# Mutating a minibinder against a Rhodobacterales Tat pathway signal sequence domain protein

The surface covered by the binder consisted mostly of β-strands, where leucines and phenylalanines lay among charged and polar side chains. It belonged to a Tat pathway signal sequence domain protein from Rhodobacterales.

Target sequence: MRAPRLRLACLATALGFGTLAGQALAQEAEEPASTALFVELNTLSPLEGGCRLTFMATNALGTDVEQLVLETVLMTTEGKVDRLTLFDLRELPANRPRVRQFDVSGLACDALGRVLINGIDTCTGEGLDREACSDRLDLSTRAGVEVIG

Starting minibinder, 93 residues: MEFRDEEGDIIIVEARRMEENGYPYLSLNLYLRKAGSSYILLGGPDRLPLDPNPTYDDYTFEEALERAEENLKRRGFSEELIRRALDYVRSLR

Predicted structure:
């Protein structure tokens, strides 16, 4: 459990305390699940001469993303910048998870230490721009390599 | 393979034939530099299916190239430079 990214402030504790009917209690207002652009580094798969990065992206912004392009920095396990790259996650229809894979040559998976999302290069869609998408970007990993930004 | 135009924009195509679960594809990396920039960005494409009726990927080789073309145009690369780079990719099919 996590890792709560909520600042529950007024919320926190919802449960053993008469927490209940509105869990809930709107108040604590879970961060509305429908208001984020989730990008998870899901898997690293070794390739001959490189590494395949698999991302799972879930667009919970409430509108279709016509294109999302992330500017990223790949860092080695020794903390050195390996390269700057763009990952084009393509279209992300609202509430439909998408898997996007990128083959990175010349860097073994076990040499990849961290992924920095240095910024959003492109985010398009009705009512979307780079700032709006950046403010709602929610990064995670389950691949054992930290994703920051 | 490096492609360059009169403005000094550069597209470098790096491609390798690969196979996953019996399905052949091109693993394509595009390295992009706009004139006057010190950065070379990896324009990161998807896999390009080599099976004309792909059952593993939900898009075709040409659909992937159309996406790449759109991305390169959006980044301000000239149509002629894009055409040269992507025609080379087609030649590797």
């Amino acid at each position: 459990m996590r890792a709560p990214r909520l600042r529950l402030a007024c919320l926190a504790t919802a449960l053993g305390f008469g927490t209940l009917a509105g869990q809930a209690l709107a108040q604590e207002a879970e961060e509305p699940a429908s208001t984020a652009l989730f990008v998870e580094l899901n898997t690293l798969s070794p390739l001959e001469g490189g590494c395949r990065l698999t991302f799972m992206a879930t667009n919970a912004l409430g509108t279709d993303v016509e294109q999302l392009v992330l500017e990223t920095v790949l860092m080695t396990t020794e903390g050195k910048v390996d390269r700057l790259t763009l990952f084009d996650l393509r279209e992300l229809p609202a509430n439909r998870p998408r898997v996007r894979q990128f083959d990175v040559s010349g860097l073994a998976c076990d040499a990849l230490g961290r992924v920095l999302i240095n910024g959003i290069d492109t985010c398009t869609g009705e009512g979307l721009d780079r700032e709006a998408c950046s403010d709602r970007l929610d990064l995670s990993t389950r691949a054992g390599v930290e994703v920051i930004g | 393979m490096e492609f360059r135009d009169e403005e000094g924009d550069i597209i470098i195509v790096e491609a390798r034939r690969m196979e996953e679960n019996g399905y052949p594809y091109l693993s394509l990396n595009l390295y992009l530099r706009k004139a006057g920039s010190s950065y070379i960005l990896l324009g990161g494409p998807d896999r390009l299916p080599l099976d004309p009726n792909p059952t593993y990927d939900d898009y075709t080789f040409e659909e992937a190239l159309e996406r790449a073309e759109e991305n390169l145009k959006r980044r301000g690369f000239s149509e002629e430079l894009i055409r040269r780079a992507l025609d080379y990719v087609r030649s590797l099919r």

The binder's fourth strand lay against target L84, T85 and L86. Other strands reached target R52, Q101, D103 and S105, while the first helix met Q67, D88, R90 and E91.

All structures were computed, and computation rather than measurement decided whether a mutation strengthened, weakened or maintained binding. Each variant was compared with its parent, the best design up to that point.

## N29F and L42F

Binder N29, in strand 3, grazed target D103 and S105, while L42, in strand 4, rested on target T85 and hydrogen-bonded through its backbone to T85 and L86. Predicted affinity decreased. The variant could not be placed reliably, and either new ring may have crowded the interface.

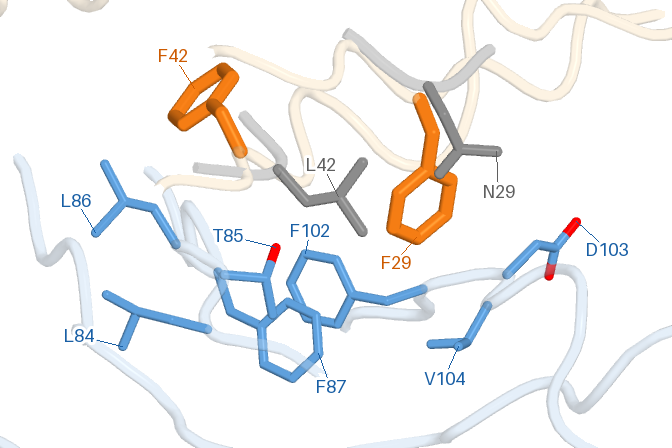
L42F and N29F near target T85, L86, F87 and D103, with old side chains gray, new ones orange and target residues blue. Here and below, any dashes link polar atoms that lie close in one sampled model; the text goes by what most predictions agree on, which may be fewer bonds.

## S27K and R75E

Binder S27, in strand 3, hydrogen-bonded to target D103, and helix residue R75 touched target L86 and paired with D121. Predicted affinity was far lower, and no dependable pose emerged. Reversing the charge opposite D121 plausibly caused repulsion, although the lysine may also have contributed.

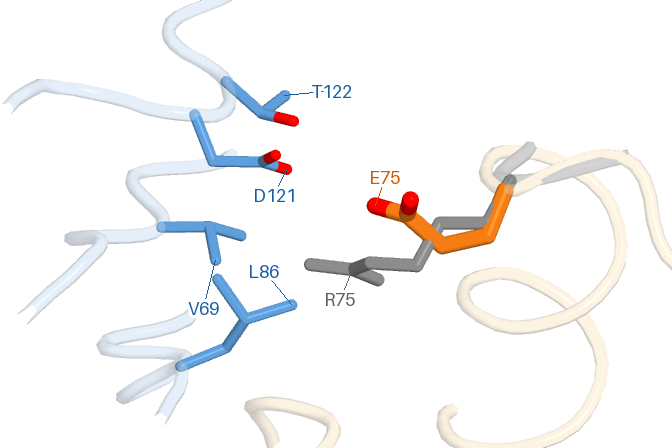
R75E, overlaid on the parent's pose, with target V69, L86, D121 and T122.

## E14I and R47A

Binder E14, in strand 2, hydrogen-bonded to target S105; R47, in strand 5, did so to target Q101, close to the like charge of R52. The modelled interface deteriorated, leaving the pose uncertain. Removing two polar side chains may have outweighed any relief from repulsion.

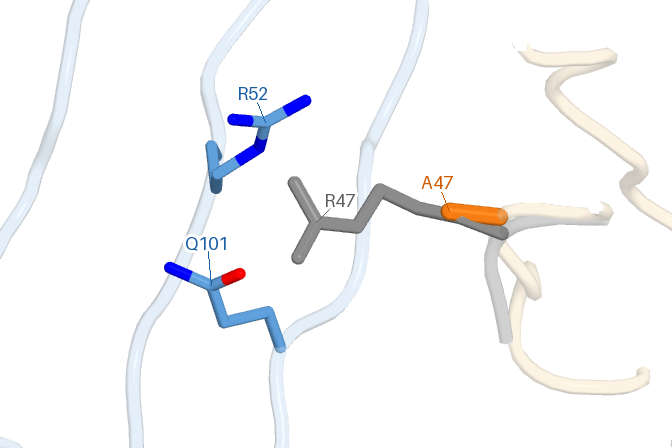
R47A, overlaid on the parent's pose, with target R52 and Q101.

## N29Y

Binder N29 made only glancing contact with target D103 and S105. With tyrosine there, predicted affinity was lower and the placement unresolved. Both aromatic substitutions had now accompanied losses, suggesting that this polar patch suited a smaller side chain.

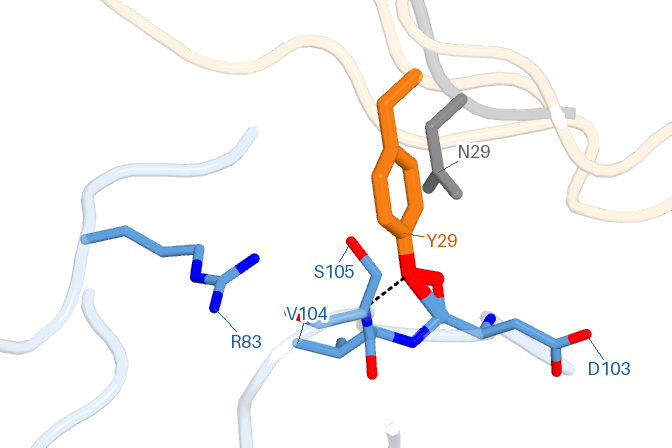
N29Y with target R83, D103, V104 and S105.

## Y25I and G43V

Binder Y25, in strand 3, hydrogen-bonded to target R52, and G43, in strand 4, brushed target L86. Predicted affinity increased greatly, and this variant became the parent.

In a shifted pose, I25 had no persistent contact and V43 lightly touched target D88 and R90. Binder N29 and Y31 gained hydrogen bonds to target D103, and binder Y39 met target E71, while some contacts with target L84, T85 and S105 disappeared. Valine favors strand geometry far more than glycine does and may have steadied strand 4, but this variant could not separate the two mutations.

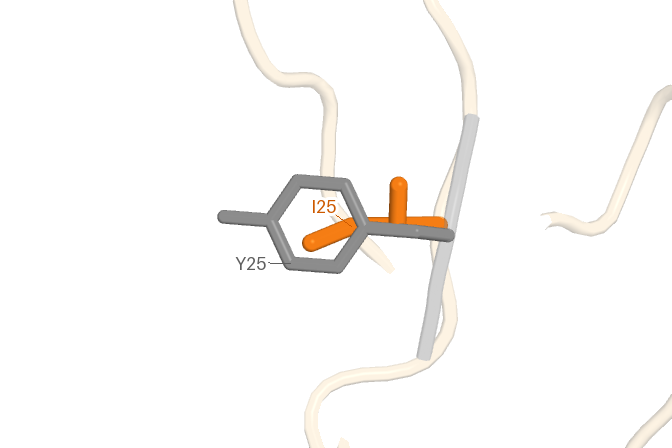
Y25I, with the earlier binder overlaid on the variant's pose and no target residue near enough to draw.

## P45V

Binder P45, in the loop after strand 4, rested against target Q101 and D103. The modelled interface deteriorated sharply. The binder adopted a different pose in which V45 had no lasting contact, perhaps because proline's ring had held the loop in shape.

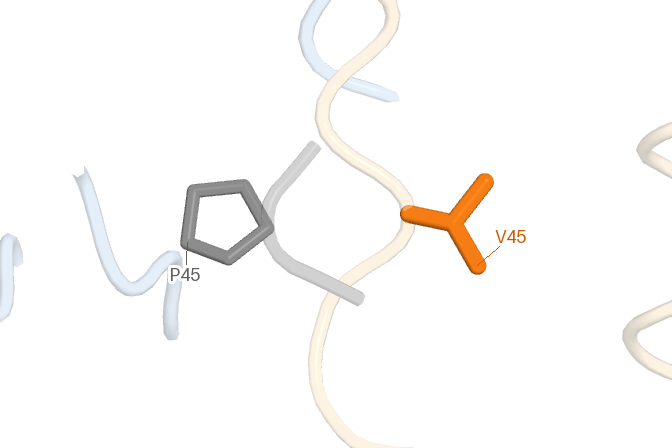
P45V, with the parent overlaid on the variant's pose and no target residue near enough to draw.

## L42F

Binder L42 now nestled against target T85, F87 and F102, and its backbone paired with those of L86 and D88. Phenylalanine gave a far lower predicted affinity and no reliable pose. The larger, rigid ring probably could not fit while the backbones stayed paired.

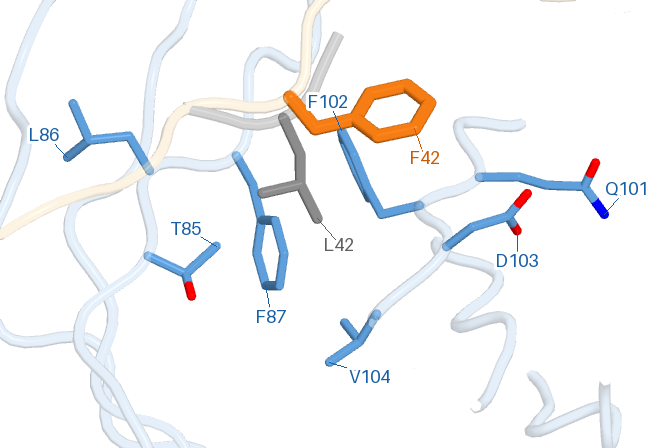
L42F, overlaid on the parent's pose, with target T85, L86, F87 and F102.

## R47Q

Binder R47 still hydrogen-bonded to target Q101 near R52. Predicted affinity decreased steeply, and the binder's position became uncertain. Glutamine removed the like charge but, as with alanine, may have lacked the reach to keep the hydrogen bond.

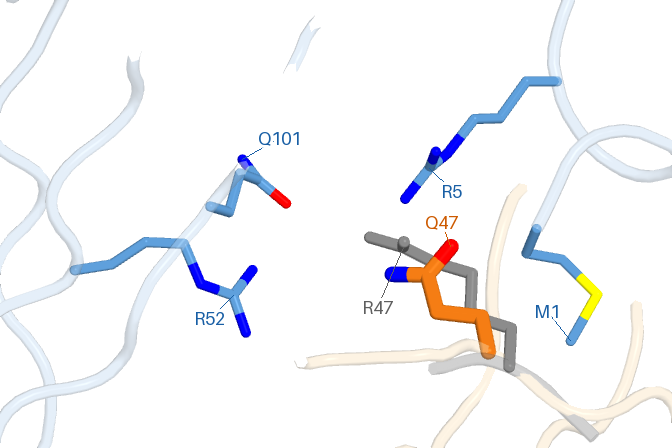
R47Q with target residues including R52 and Q101.

## D46Y

Binder D46, in strand 5, formed a salt bridge with target R90. The mutation left predicted affinity much lower. No trustworthy pose was found, but a neutral tyrosine could not have preserved the charge pair, a likely cause of the loss.

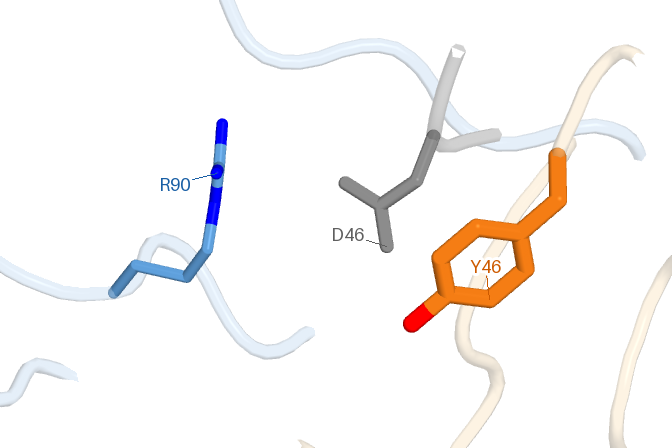
D46Y with target R90.

## S38G and V43I

Binder loop residue S38 skimmed target L84, and V43 lightly touched target D88 and R90. The modelled interface deteriorated badly, with no settled placement. Glycine may have loosened the loop, or isoleucine may have been too bulky.

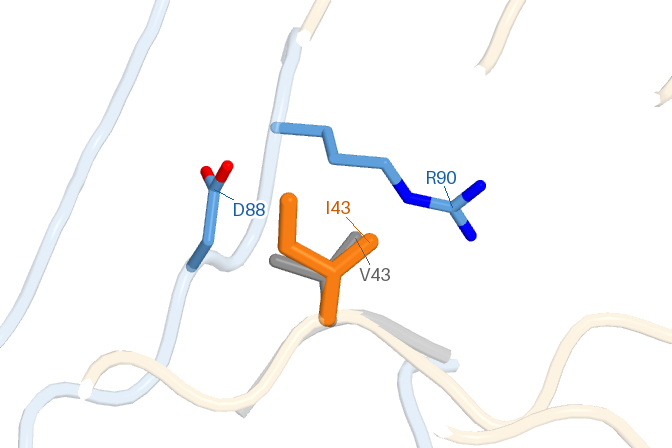
V43I with target D88 and R90.

## S38A and L41A

Binder S38 scarcely reached target L84, whereas L41, in strand 4, lay against target L86 and D88. Predicted affinity increased, and both mutations were carried forward.

A38 made no consistent contact, and A41 still touched L86. Binder V43 settled onto target D88 and R90, and binder I40 traded a backbone hydrogen bond with target L84 for one to T85. Binder Y31 and Y39 lost their respective contacts with target D103 and T85. A smaller residue at 41 may have let the strand seat better, though neither alanine was tested alone.

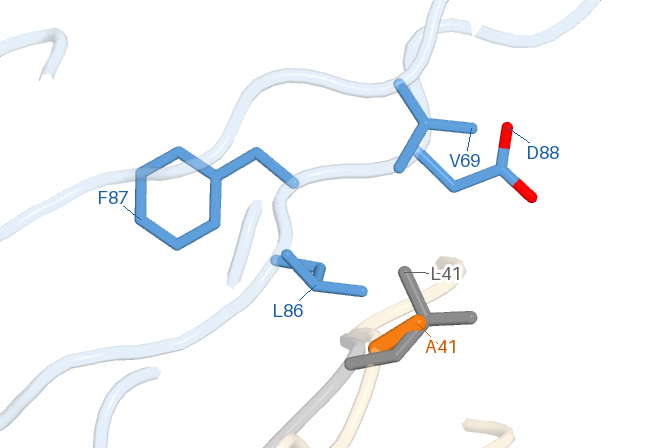
L41A with target V69, L86, F87 and D88.

## D46P

In the new parent, binder D46 retained its salt bridge to target R90. With proline, predicted affinity was far lower. The pose shifted and P46 merely grazed target Q101. Binder Y31 gained a hydrogen bond to target S105, but binder V43 and N71 left R90, and N29 lost its bond to target D103. Together with D46Y, this suggested that the charge pair anchored the region.

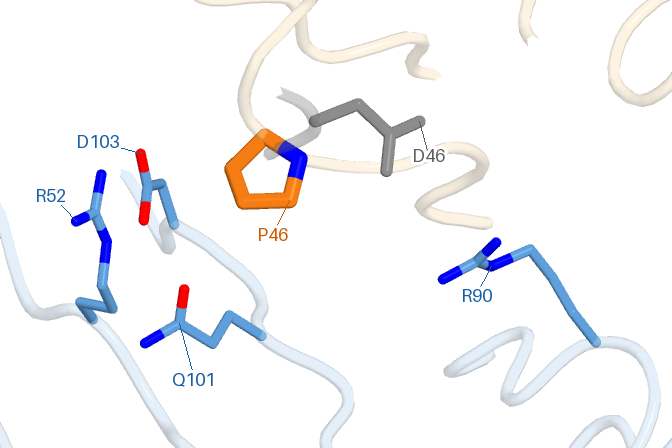
D46P with target R52, R90, Q101 and D103.

## R74F

From the helix, binder R74 hydrogen-bonded to the backbone of target E66 and formed a salt bridge with E91. A large decrease in predicted affinity followed the mutation. F74 leaned on target Q67 and T122, but binder L42 lost its backbone bond to target D88, and binder V43 and N71 came off target R90. Aromatic packing apparently could not replace arginine's polar interactions.

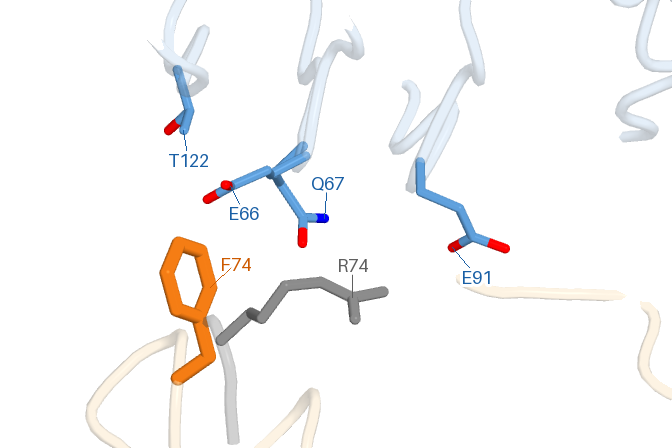
R74F with target E66, Q67, E91 and T122.

## P45D and R74E

Binder P45 sat against target R52, Q101 and D103, while R74 engaged target E66 and E91. The modelled interface deteriorated severely, and no clear pose remained. Each mutation put an acid near a target acid, so repulsion at either site was plausible, as was a looser loop.

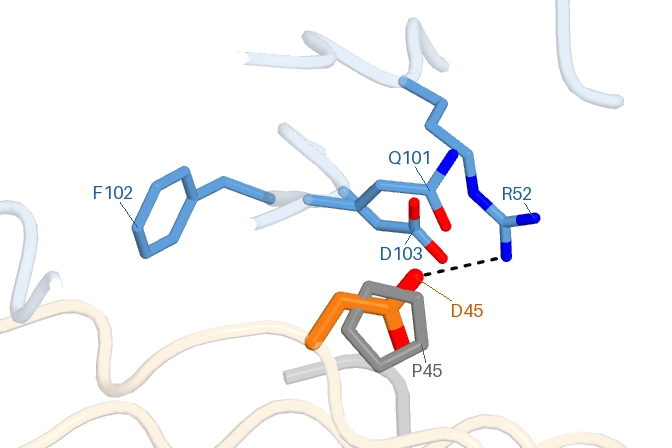
P45D with target R52, Q101, F102 and D103.

## I40K and L42Y

In strand 4, the backbone of binder I40 bonded to target T85 and L86. Binder L42 paired with target L86 and D88 and touched F87 and F102. Predicted affinity was much lower, without a credible pose. The result echoed L42F, again suggesting that a ring fitted poorly, although the lysine's share was unknown.

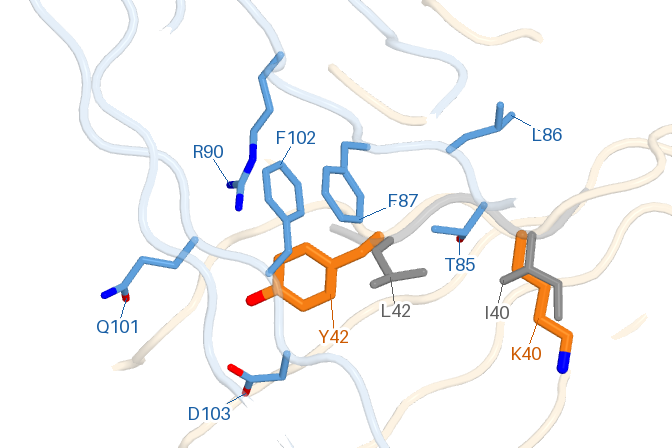
L42Y and I40K, overlaid on the parent's pose, with target T85, L86, F87 and F102.

## I25Y

Binder I25, in strand 3, had no persistent target contact. Restoring the original tyrosine increased predicted affinity, and the variant became the parent. Y25 had no stable contact either, so the contacts did not explain the gain. The result did suggest that G43V had driven the earlier improvement from Y25I and G43V.

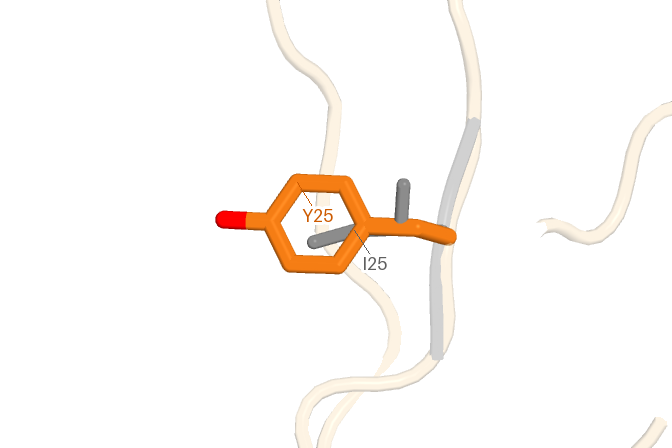
I25Y, with no target residue near enough to draw.

## A41L and P45V

Binder A41 touched target L86, and P45 lay on target Q101, F102 and D103. Predicted affinity decreased greatly, so the parent was kept.

Both new residues retained those partners, and V45 added a backbone hydrogen bond with Q101. However, the pose shifted, and binder N71 and R74 lost their bonds to target Q67 and E66. Added bulk at 41 or the missing proline may have displaced the binder; P45V alone had already been costly.

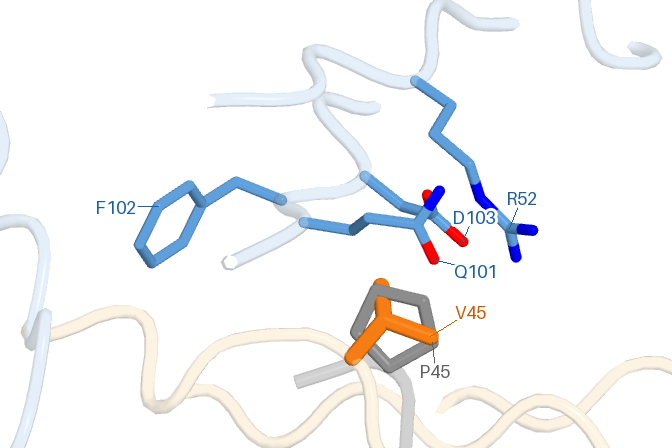
P45V with target R52, Q101, F102 and D103.

## The design carrying S38A, L41A and G43V

The best design overall came from the I25Y variant. Its interface was modelled with confidence, and its predicted affinity was far higher than that of the start.

Final sequence: MEFRDEEGDIIIVEARRMEENGYPYLSLNLYLRKAGSAYIALVGPDRLPLDPNPTYDDYTFEEALERAEENLKRRGFSEELIRRALDYVRSLR

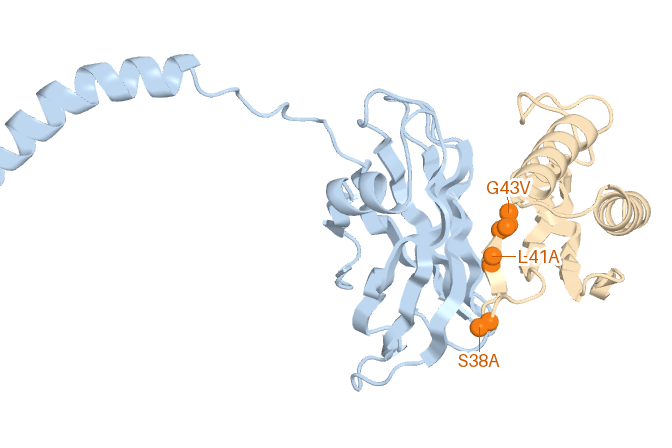
The whole final complex, with the target pale blue, the binder pale orange and the side chains changed by S38A, L41A and G43V as orange spheres.

## What the target wanted from a binder

The predictions favored a binder strand, residues 40 to 43, paired backbone to backbone with target L86 and D88. Its preferred side chains were modest and aliphatic: alanine at 41 (introduced with A38), leucine at 42 against target F87 and F102, and valine at 43 over target D88 and R90. Just beyond it, proline at 45 suited target Q101 to D103.

Around this core, they favored complementary polar groups: an acid at binder position 46 for target R90, arginine at 74 for target E91, and a small amide at 29 for target D103. Binder N71 and R75 also engaged target D88, though neither was mutated alone. Arginine was preferred at 47, despite not being among the final contacts.

The predictions disfavored aromatic rings at binder positions 29 and 42, replacement of P45, and removal of the charges at 46 and 74, even where the substitute made new contacts of its own.